An arginine stands out on the helical surface of the target, a tetratricopeptide repeat protein from Oceanithermus sp., where its long, positively charged side chain lies near a tyrosine.

Target sequence: MSEPKEYLERAFALDRRGREAEAIVFYTKALALGLEGEDRKDALVCLASSYRNVGEPDRARSVLEKARREFGNDPVVEAFFALVLHDLGEGARALRVLGRAFLDSCADERLEPYRETLRRKFRALTRCRSC

The binder is a nanobody with this starting sequence: QVQLVETGGGLVQPGGSLRLSCAASGFTISRFLTGWARQVPGKGLEWVSYILNEKTKLYQDSVKGRFTISRDNAKSTVYLQMNSLKPEDTAVYYCATLYFDEETFEIKESWGQGTQVTVSS

Co-folded model of the target and the binder:
């Protein structure tokens, strides 16, 4: 097992036990040593989730913005980004991000008659009408 | 330039207490994961305690309930209150800080000079 992956596996083990602050140390070490591909995506997502869980949503946002630039429209990245936006009080943007990710990734034929209408409606979110 | 200066080490009898201080300069301490590691004779370096914020404090299992970490942001100082000290706690204690740049993924690690804690009859 390569050295960066060893740190990543230790971080995963800590996360599974609810020891997120300890996991943060190992995620950051793994990323600094050089992760690529799915391991890098998983480390970024899980690092952000750990920051979120320890009450550091601004740090979680920074990590996920980097992940979004590197991995494009990855639905896992977008879902965690939407969760962090919600934590930060940006609910309209959270729905816009999650709505796009849903519409891009879902292949259910029942969605097809509504796909472009929903895309427009999610994109137009700037305020909650019921707020 | 980031600098960390430890104070508060010394000789203490089993069951005694010491308070370590780590004065930081050259950065905003609240932006960093800061804590304590120790070099135990005959063993490698091991982490002891870290603080991220007031609600998130980590302790190695062997020190839980005996050690308390805290931070004073106005003084840029991290403290380790060590109670019920045991001979096994004898070590050089280092203040350490870890900054992770989420944009570049660089880790900036800084270590103090270390302070000796000796627990002996």
């Amino acid at each position: 097992m390569s050295e960066p992956k060893e740190y990543l596996e230790r971080a995963f083990a800590l996360d599974r036990r609810g020891r997120e602050a300890e996991a943060i140390v190992f995620y950051t070490k793994a990323l600094a040593l050089g992760l690529e591909g799915e391991d890098r995506k998983d480390a970024l997502v899980c690092l952000a989730s750990s920051y979120r869980n320890v009450g550091e949503p601004d740090r979680a946002r920074s990590v996920l913005e980097k992940a979004r630039r590197e991995f494009g429209n990855d639905p896992v990245v977008e879902a965690f980004f939407a969760l962090v936006l919600h934590d930060l009080g940006e609910g309209a943007r959270a729905l816009r991000v999650l709505g796009r990710a849903f519409l891009d990734s879902c292949a259910d034929e029942r969605l097809e008659p509504y796909r472009e209408t929903l895309r427009r409606k999610f994109r137009a979110l700037t305020r909650c009408r019921s707020c | 330039q980031v600098q960390l200066v430890e104070t508060g080490g010394g000789l203490v009898q089993p069951g005694g207490s010491l308070r370590l201080s780590c004065a930081a300069s050259g950065f905003t301490i609240s932006r960093f994961l800061t804590g304590w590691a120790r070099q135990v004779p005959g063993k490698g370096l091991e982490w002891v305690s870290y603080i991220l914020n007031e609600k998130t404090k980590l302790y190695q299992d062997s020190v839980k309930g005996r050690f308390t970490i805290s931070r004073d942001n106005a003084k840029s100082t991290v403290y380790l209150q060590m109670n019920s000290l045991k001979p096994e706690d004898t070590a050089v204690y280092y203040c350490a800080t870890l900054y992770f740049d989420e944009e570049t993924f660089e880790i900036k690690e800084s270590w103090g000079q270390g302070t000796q804690v000796t627990v002996s009859s």

All structures and shifts in binding described here are computed predictions, not experimental observations. Residues are numbered sequentially along each chain, without an antibody numbering scheme. CDR1, CDR2 and CDR3 are the binder's recognition loops. Every change is made to the binder, and the running best is initially the starting design, which has no reliable placement on the target.

## Mutant 1

Q: What do E102->F, I107->E and E109->D do in CDR3?

A: They are predicted to diminish binding, so the starting design stays. Neither version docks convincingly, which leaves no contacts to explain the loss.

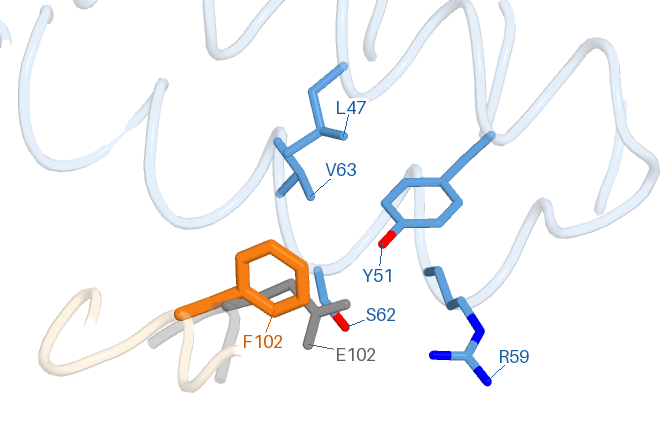
E102->F is shown with the old side chain in gray, the new one in orange, and target Y51, R59 and V63 in blue. The close-ups each come from a single predicted structure, whose polar contacts are dashed; the text counts only contacts that most of the models share.

## Mutant 2

Q: How does the design fare with T56->M, L58->W and I107->F?

A: Predicted affinity is about the same, and the changes are dropped. This mutant does adopt a defined position: M56 touches target A21 and V54, W58 hydrogen-bonds to target E22, and F107 lies among target L31, A32, L44, L47 and K66. Plausible contacts alone do not guarantee a gain.

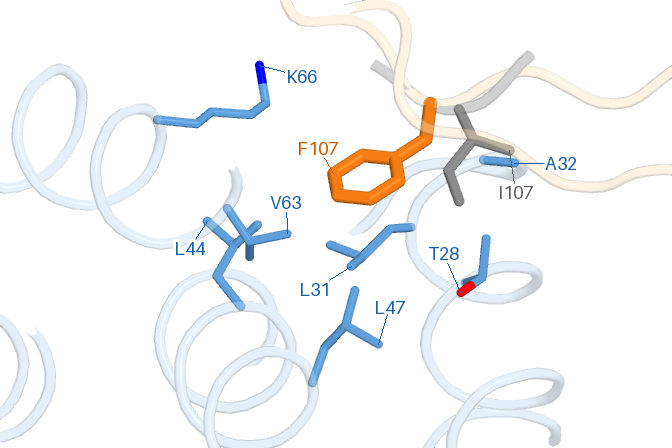
I107->F appears near target L31, A32, L44 and L47, with the old binder overlaid on the new pose.

## Mutant 3

Q: What follows from L33->F, T56->L and E102->G, spread across the loops?

A: The mutant comes out behind in the prediction and is set aside. Its placement is too uncertain to suggest why.

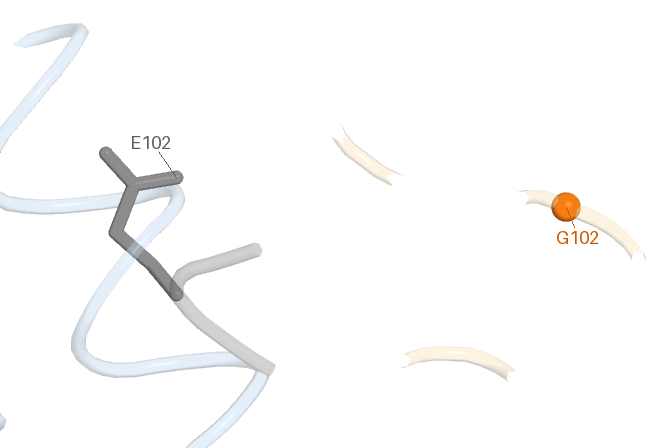
E102->G is shown with the old binder overlaid on the new pose and no target residue near enough to draw.

## Mutant 4

Q: Do L98->F and I107->V in CDR3 make a difference?

A: The prediction is essentially level, so the starting design remains the running best. Both positions stay hydrophobic, and the binder still lacks a settled orientation.

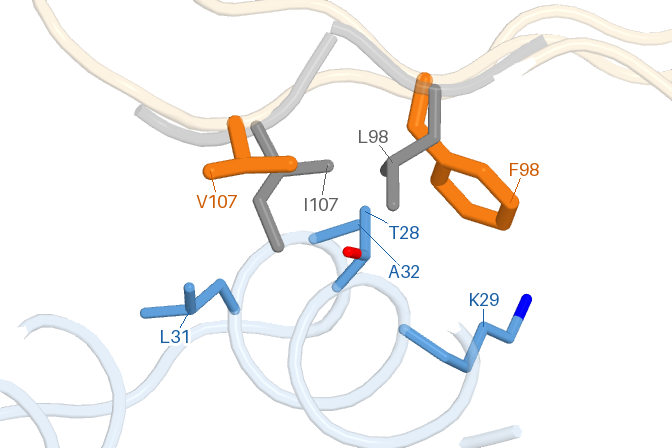
I107->V and L98->F appear with target T28, K29, L31 and A32, the old binder superimposed on the new pose.

## Mutant 5

Q: What about L98->E, E102->A and I107->T in the same loop?

A: This combination is inferior by the score and is not kept. It makes hydrophobic positions more polar, but without a trustworthy complex the cause remains open.

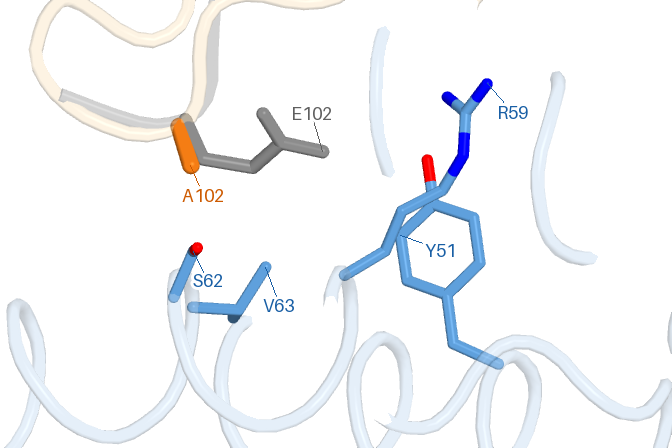
E102->A is drawn beside target Y51, R59, S62 and V63.

## Mutant 6

Q: How do T56->R in CDR2 and L98->S in CDR3 affect the design?

A: Predicted affinity decreases, and the starting design stays. Again there are no dependable contacts to interpret.

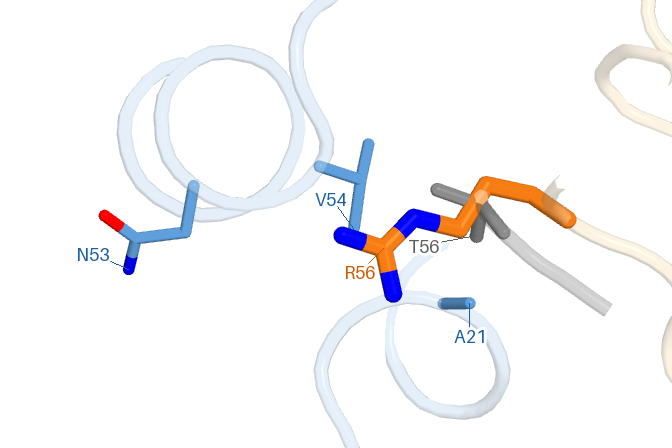
T56->R is shown near target A21, N53 and V54.

## Mutant 7

Q: What happens with F32->Y, T56->N and F100->V?

A: The modelled interface improves greatly, and this mutant becomes the running best. The binder now has a defined position, with N56 in CDR2 against target V54 and V100 in CDR3 against target T28. In CDR1, Y32 only grazes target R59. A compact valine may fit against the helix more easily than phenylalanine, although the credit cannot be divided among the changes.

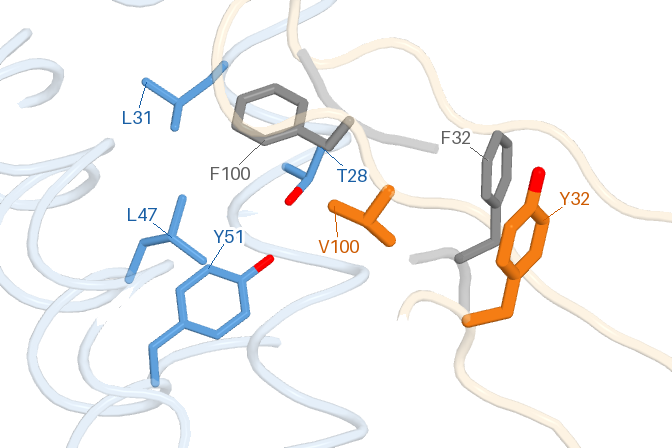
F100->V and F32->Y appear with target T28, L31, L47 and Y51.

## Mutant 8

Q: What comes of exchanging leucines for aromatics through L52->F, L58->Y and L98->F?

A: Together they are predicted to boost binding strongly, and all are carried forward. In CDR2, F52 keeps leucine's contacts with target V54 and E56 and adds A21, while position 58 shifts from target E22 to R19. In CDR3, F98 rests against target V25, which leucine hardly reaches.

Binder L33 and Y50 also gain contact with target A21, and binder W47 hydrogen-bonds to target E22. The broader rings probably fill the interface better, outweighing lost polar links from binder R31, E102 and E103 to target R59, Y51 and R69, respectively.

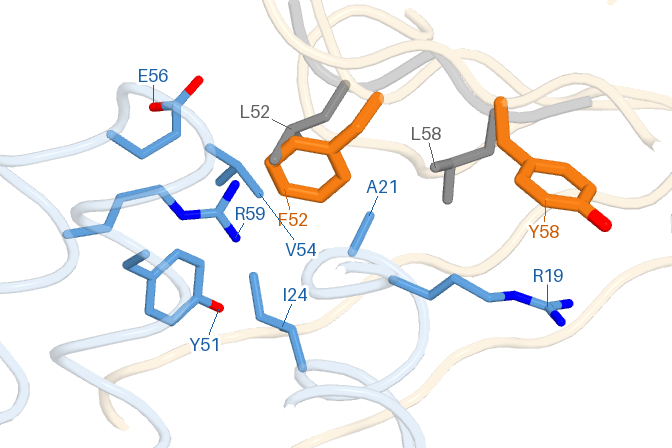
L52->F and L58->Y are shown with target R19, A21, V54 and E56.

## Mutant 9

Q: Where do N56->S, E102->L and E103->S leave the design?

A: It falls behind in the prediction, so mutant 8 stays. S56 still touches target V54. L102 preserves packing with target Y51, R59 and V63 but cannot form glutamate's salt bridge to R59. S103 loses the hydrogen bonds to target S62 and K66. These polar losses may explain the result, despite a new salt bridge from binder R31 to target E56.

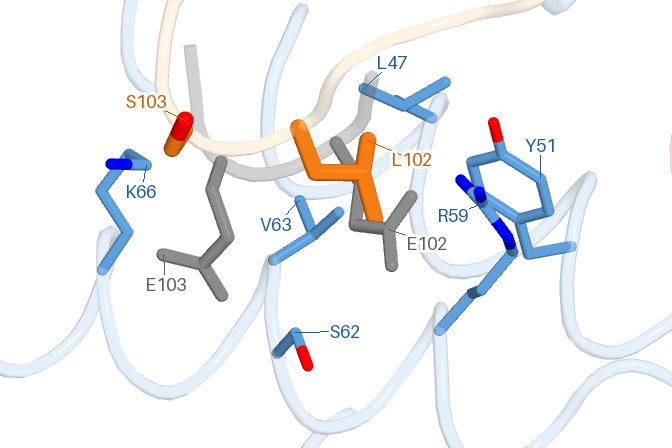
E102->L and E103->S appear beside target Y51, R59, S62 and K66.

## Mutant 10

Q: What is the effect of Y50->H, V100->Y and I107->A?

A: Predicted affinity decreases sharply, and the changes are discarded. H50 keeps a hydrogen bond to target E22 but loses A21. Y100 retains the backbone hydrogen bond to target R59 but gives up valine's packing against V25 and T28. A107 reaches target T28 but no longer K29. Poorer packing is a likely cause, along with hydrogen bonds lost elsewhere.

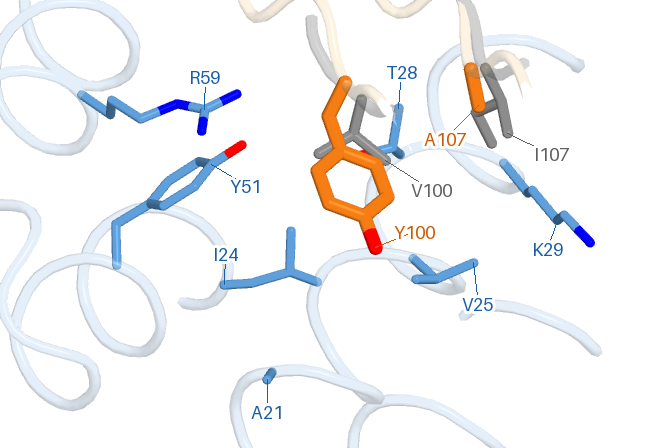
V100->Y and I107->A are drawn with target V25, T28, K29 and R59.

## Mutant 11

Q: How does the pairing of N56->V and F98->R turn out?

A: It is far inferior by the score, leaving mutant 8 in place. V56 still touches target V54 and R98 still touches target V25, so the contacts explain little. One possibility is that arginine's charge is costly to bury against a nonpolar valine.

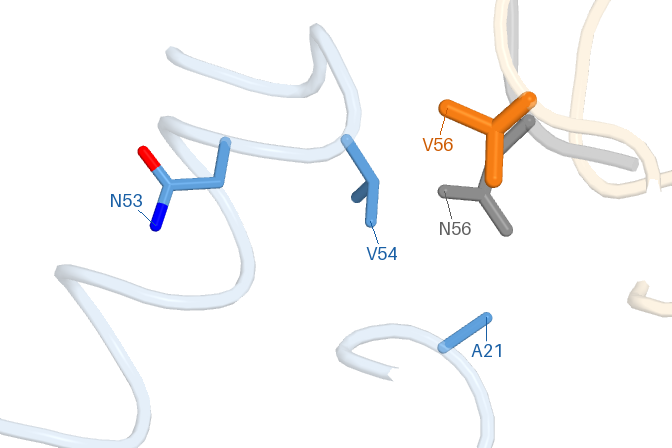
N56->V is shown beside target A21, N53 and V54.

## Mutant 12

Q: What happens when F105->A and I107->V shorten side chains in CDR3?

A: The modelled interface deteriorates severely, and neither change is kept. In the running best, F105 lies among target T28, L31, A32, L44 and K66, while I107 covers target T28 and K29. The mutant can no longer be placed reliably. Removing the ring probably empties a largely hydrophobic patch, though I107->V may contribute.

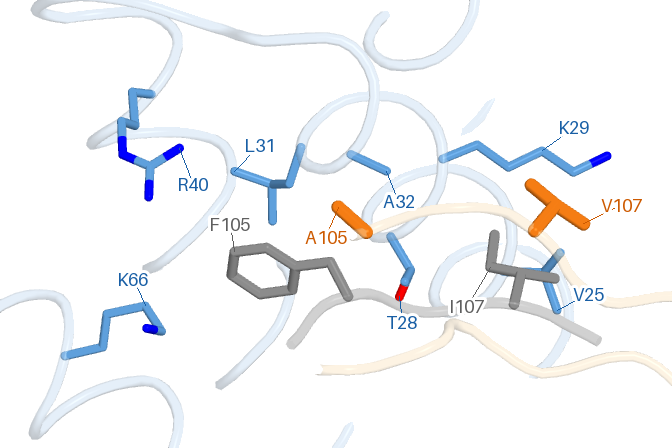
F105->A and I107->V appear near target T28, K29, L31 and A32, with the mutant overlaid on the earlier pose.

## Mutant 13

Q: How does the binder respond to L33->Y, E102->S and I107->V?

A: It comes out far behind in the prediction, so mutant 8 continues. Before the changes, L33 touches target A21, E102 pairs with target R59, and I107 meets target T28 and K29. Afterward no clear docking remains. Crowding at binder position 33, the missing charge or reduced packing could each play a part.

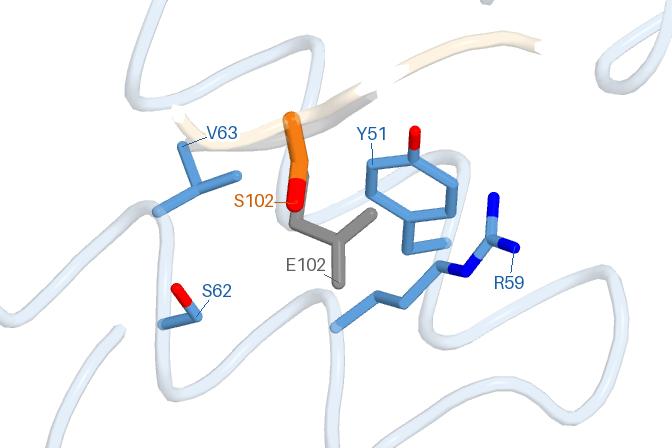
E102->S is drawn with target Y51, R59, S62 and V63.

## Mutant 14

Q: What results from Y50->F, Y58->L and E109->I?

A: These changes are predicted to diminish binding greatly and are dropped. Y50 lies against target A21 and hydrogen-bonds to E22, whereas F50, lacking the hydroxyl, makes no lasting contact. Position 58 trades target R19 for A21, and position 109 loses its faint touch on target K29. The hydroxyl may anchor CDR2, but its effect is not isolated here.

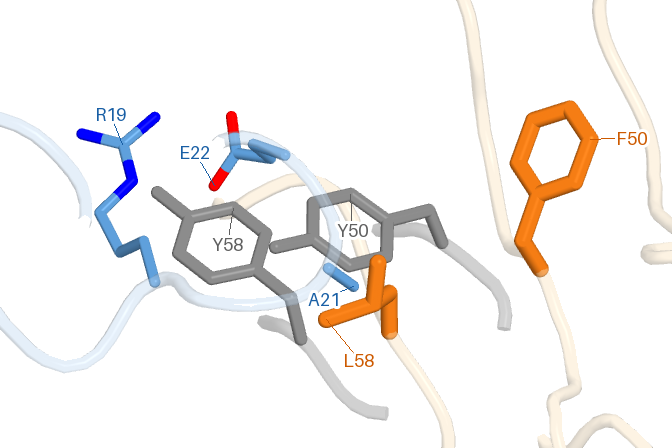
Y50->F and Y58->L appear with target R19, A21 and E22.

## Mutant 15

Q: What do L33->I, Y50->G and E102->R bring?

A: Predicted affinity decreases steeply, so mutant 8 is retained. The binder's placement becomes uncertain. Isoleucine reshapes the side chain that meets target A21, glycine removes the one that bonds to target E22, and arginine puts a positive charge where glutamate pairs with target R59. Lost anchoring and charge repulsion are both plausible causes.

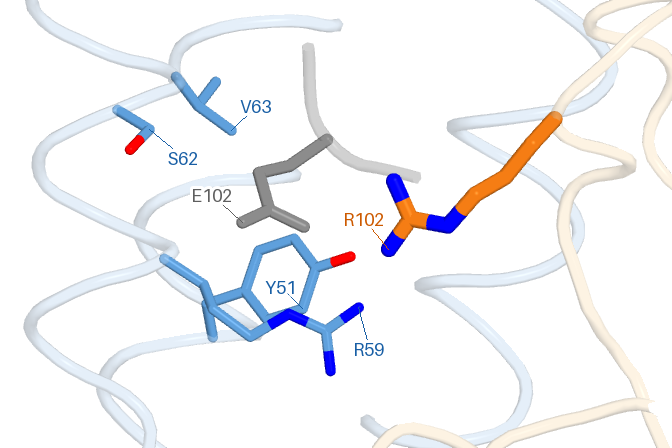
E102->R is shown near target Y51, R59 and V63, with the mutant superimposed on the earlier pose.

## Mutant 16

Q: How do Y32->A in CDR1 and N56->Y in CDR2 play out?

A: Predicted affinity increases, making this the running best. Position 32 has no persistent target contact before or after. Y56 keeps the contact with target V54, adds packing against E20 and A21, and hydrogen-bonds to E20 and to the backbone of target G18 and E20. Binder F52 also reaches target I24 and Y51, although binder W47 loses its bond to target E22. The contacts point to the new tyrosine's ring and hydroxyl, but Y32->A may contribute too.

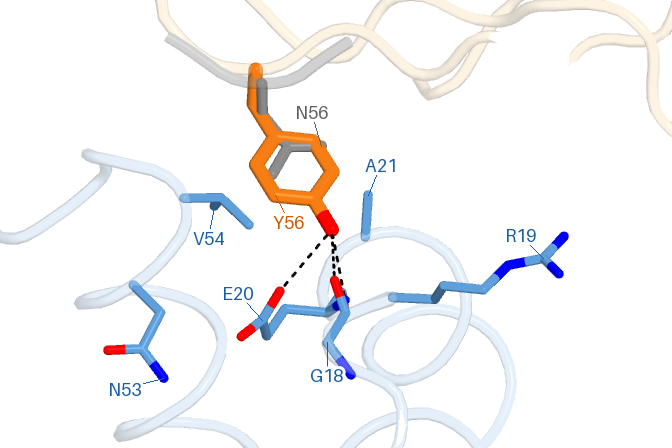
N56->Y appears with target G18, E20, A21 and V54.

## Mutant 17

Q: What is the outcome of F98->L and E102->D in CDR3?

A: The mutant is markedly inferior by the score, and mutant 16 stays. L98 still touches target V25. D102 keeps the salt bridge to target R59 and gains a hydrogen bond to Y51, but loses packing against R59 and V63. Binder V100 also parts from target V25, and binder E109 loses a salt bridge to target K29. Side-chain reach seems to matter even when charge and hydrophobic character are preserved.

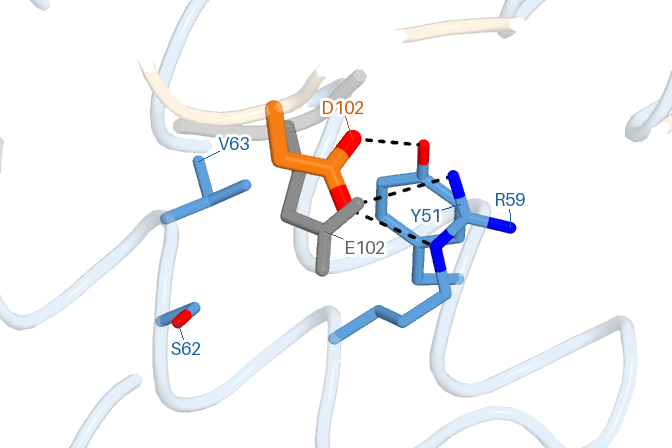
E102->D is drawn beside target Y51, R59, S62 and V63.

## Mutant 18

Q: What happens with L33->F, Y56->V and V100->S?

A: The modelled interface deteriorates, and the changes are not adopted. F33 adds target V25 to leucine's contacts with A21 and E22. However, V56 touches only target V54 and lacks tyrosine's hydrogen bonds, S100 loses target V25, and binder F52 withdraws from target I24 and Y51. These losses appear to outweigh the added packing.

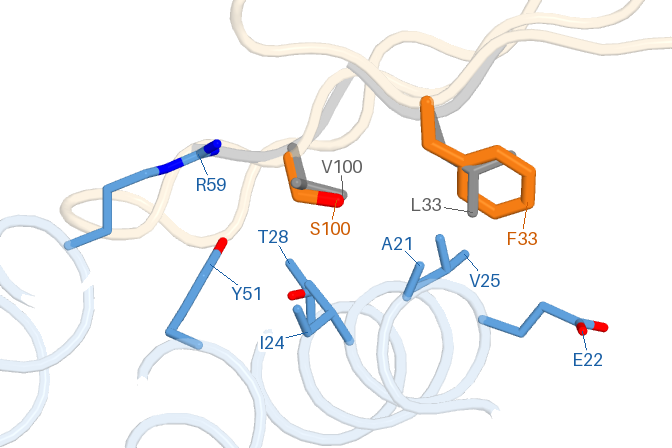
V100->S and L33->F are shown with target A21, E22, V25 and T28.

## What the predictions favor

The best design overall is mutant 16, which comes out far ahead of the start in the prediction and has a confidently modelled interface. Its net changes are F32->A, L52->F, T56->Y, L58->Y, L98->F and F100->V.

Final sequence: QVQLVETGGGLVQPGGSLRLSCAASGFTISRALTGWARQVPGKGLEWVSYIFNEKYKYYQDSVKGRFTISRDNAKSTVYLQMNSLKPEDTAVYYCATFYVDEETFEIKESWGQGTQVTVSS

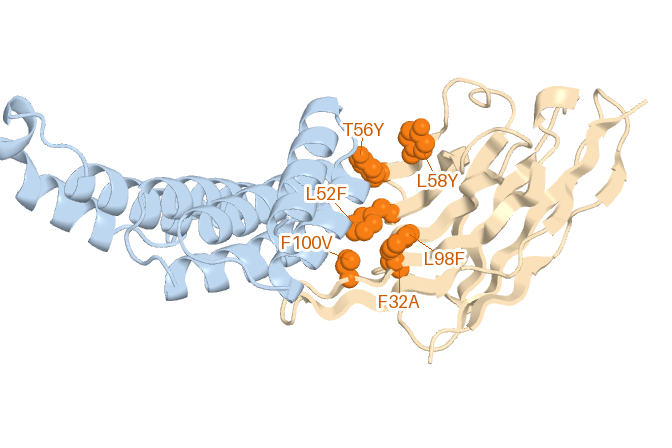
The whole final complex is shown with the target in pale blue, the binder in pale orange, and side chains that differ from the start as orange spheres.

In CDR2, the predictions favor aromatic side chains, with hydroxyls where polar partners are within reach. Binder Y50 bonds to target E22, and binder Y56 to target G18 and E20. Binder F52 covers the patch around target A21, I24, Y51 and V54, while binder Y58 rests on target R19. Binder N53 adds hydrogen bonds to target V54 and E56, and L33 in CDR1 meets target A21 and E22.

In CDR3, they favor hydrophobic side chains of particular sizes: a ring at 98 against target V25, a compact valine at 100 by target V25 and T28, a ring at 105 by target L31, A32 and L44, and isoleucine at 107 over target T28 and K29. Binder glutamates supply the polar links, with E102 paired to target R59, E103 bonded to target S62, and E109 paired to target K29.

Because the changes come in groups, these individual preferences are inferences. With that caution, the predictions favor keeping the full length and charge of binder E102, and they argue against replacing Y50, shrinking Y56, F105 or I107, placing a charge at 98, or putting a bulky or polar side chain at 100.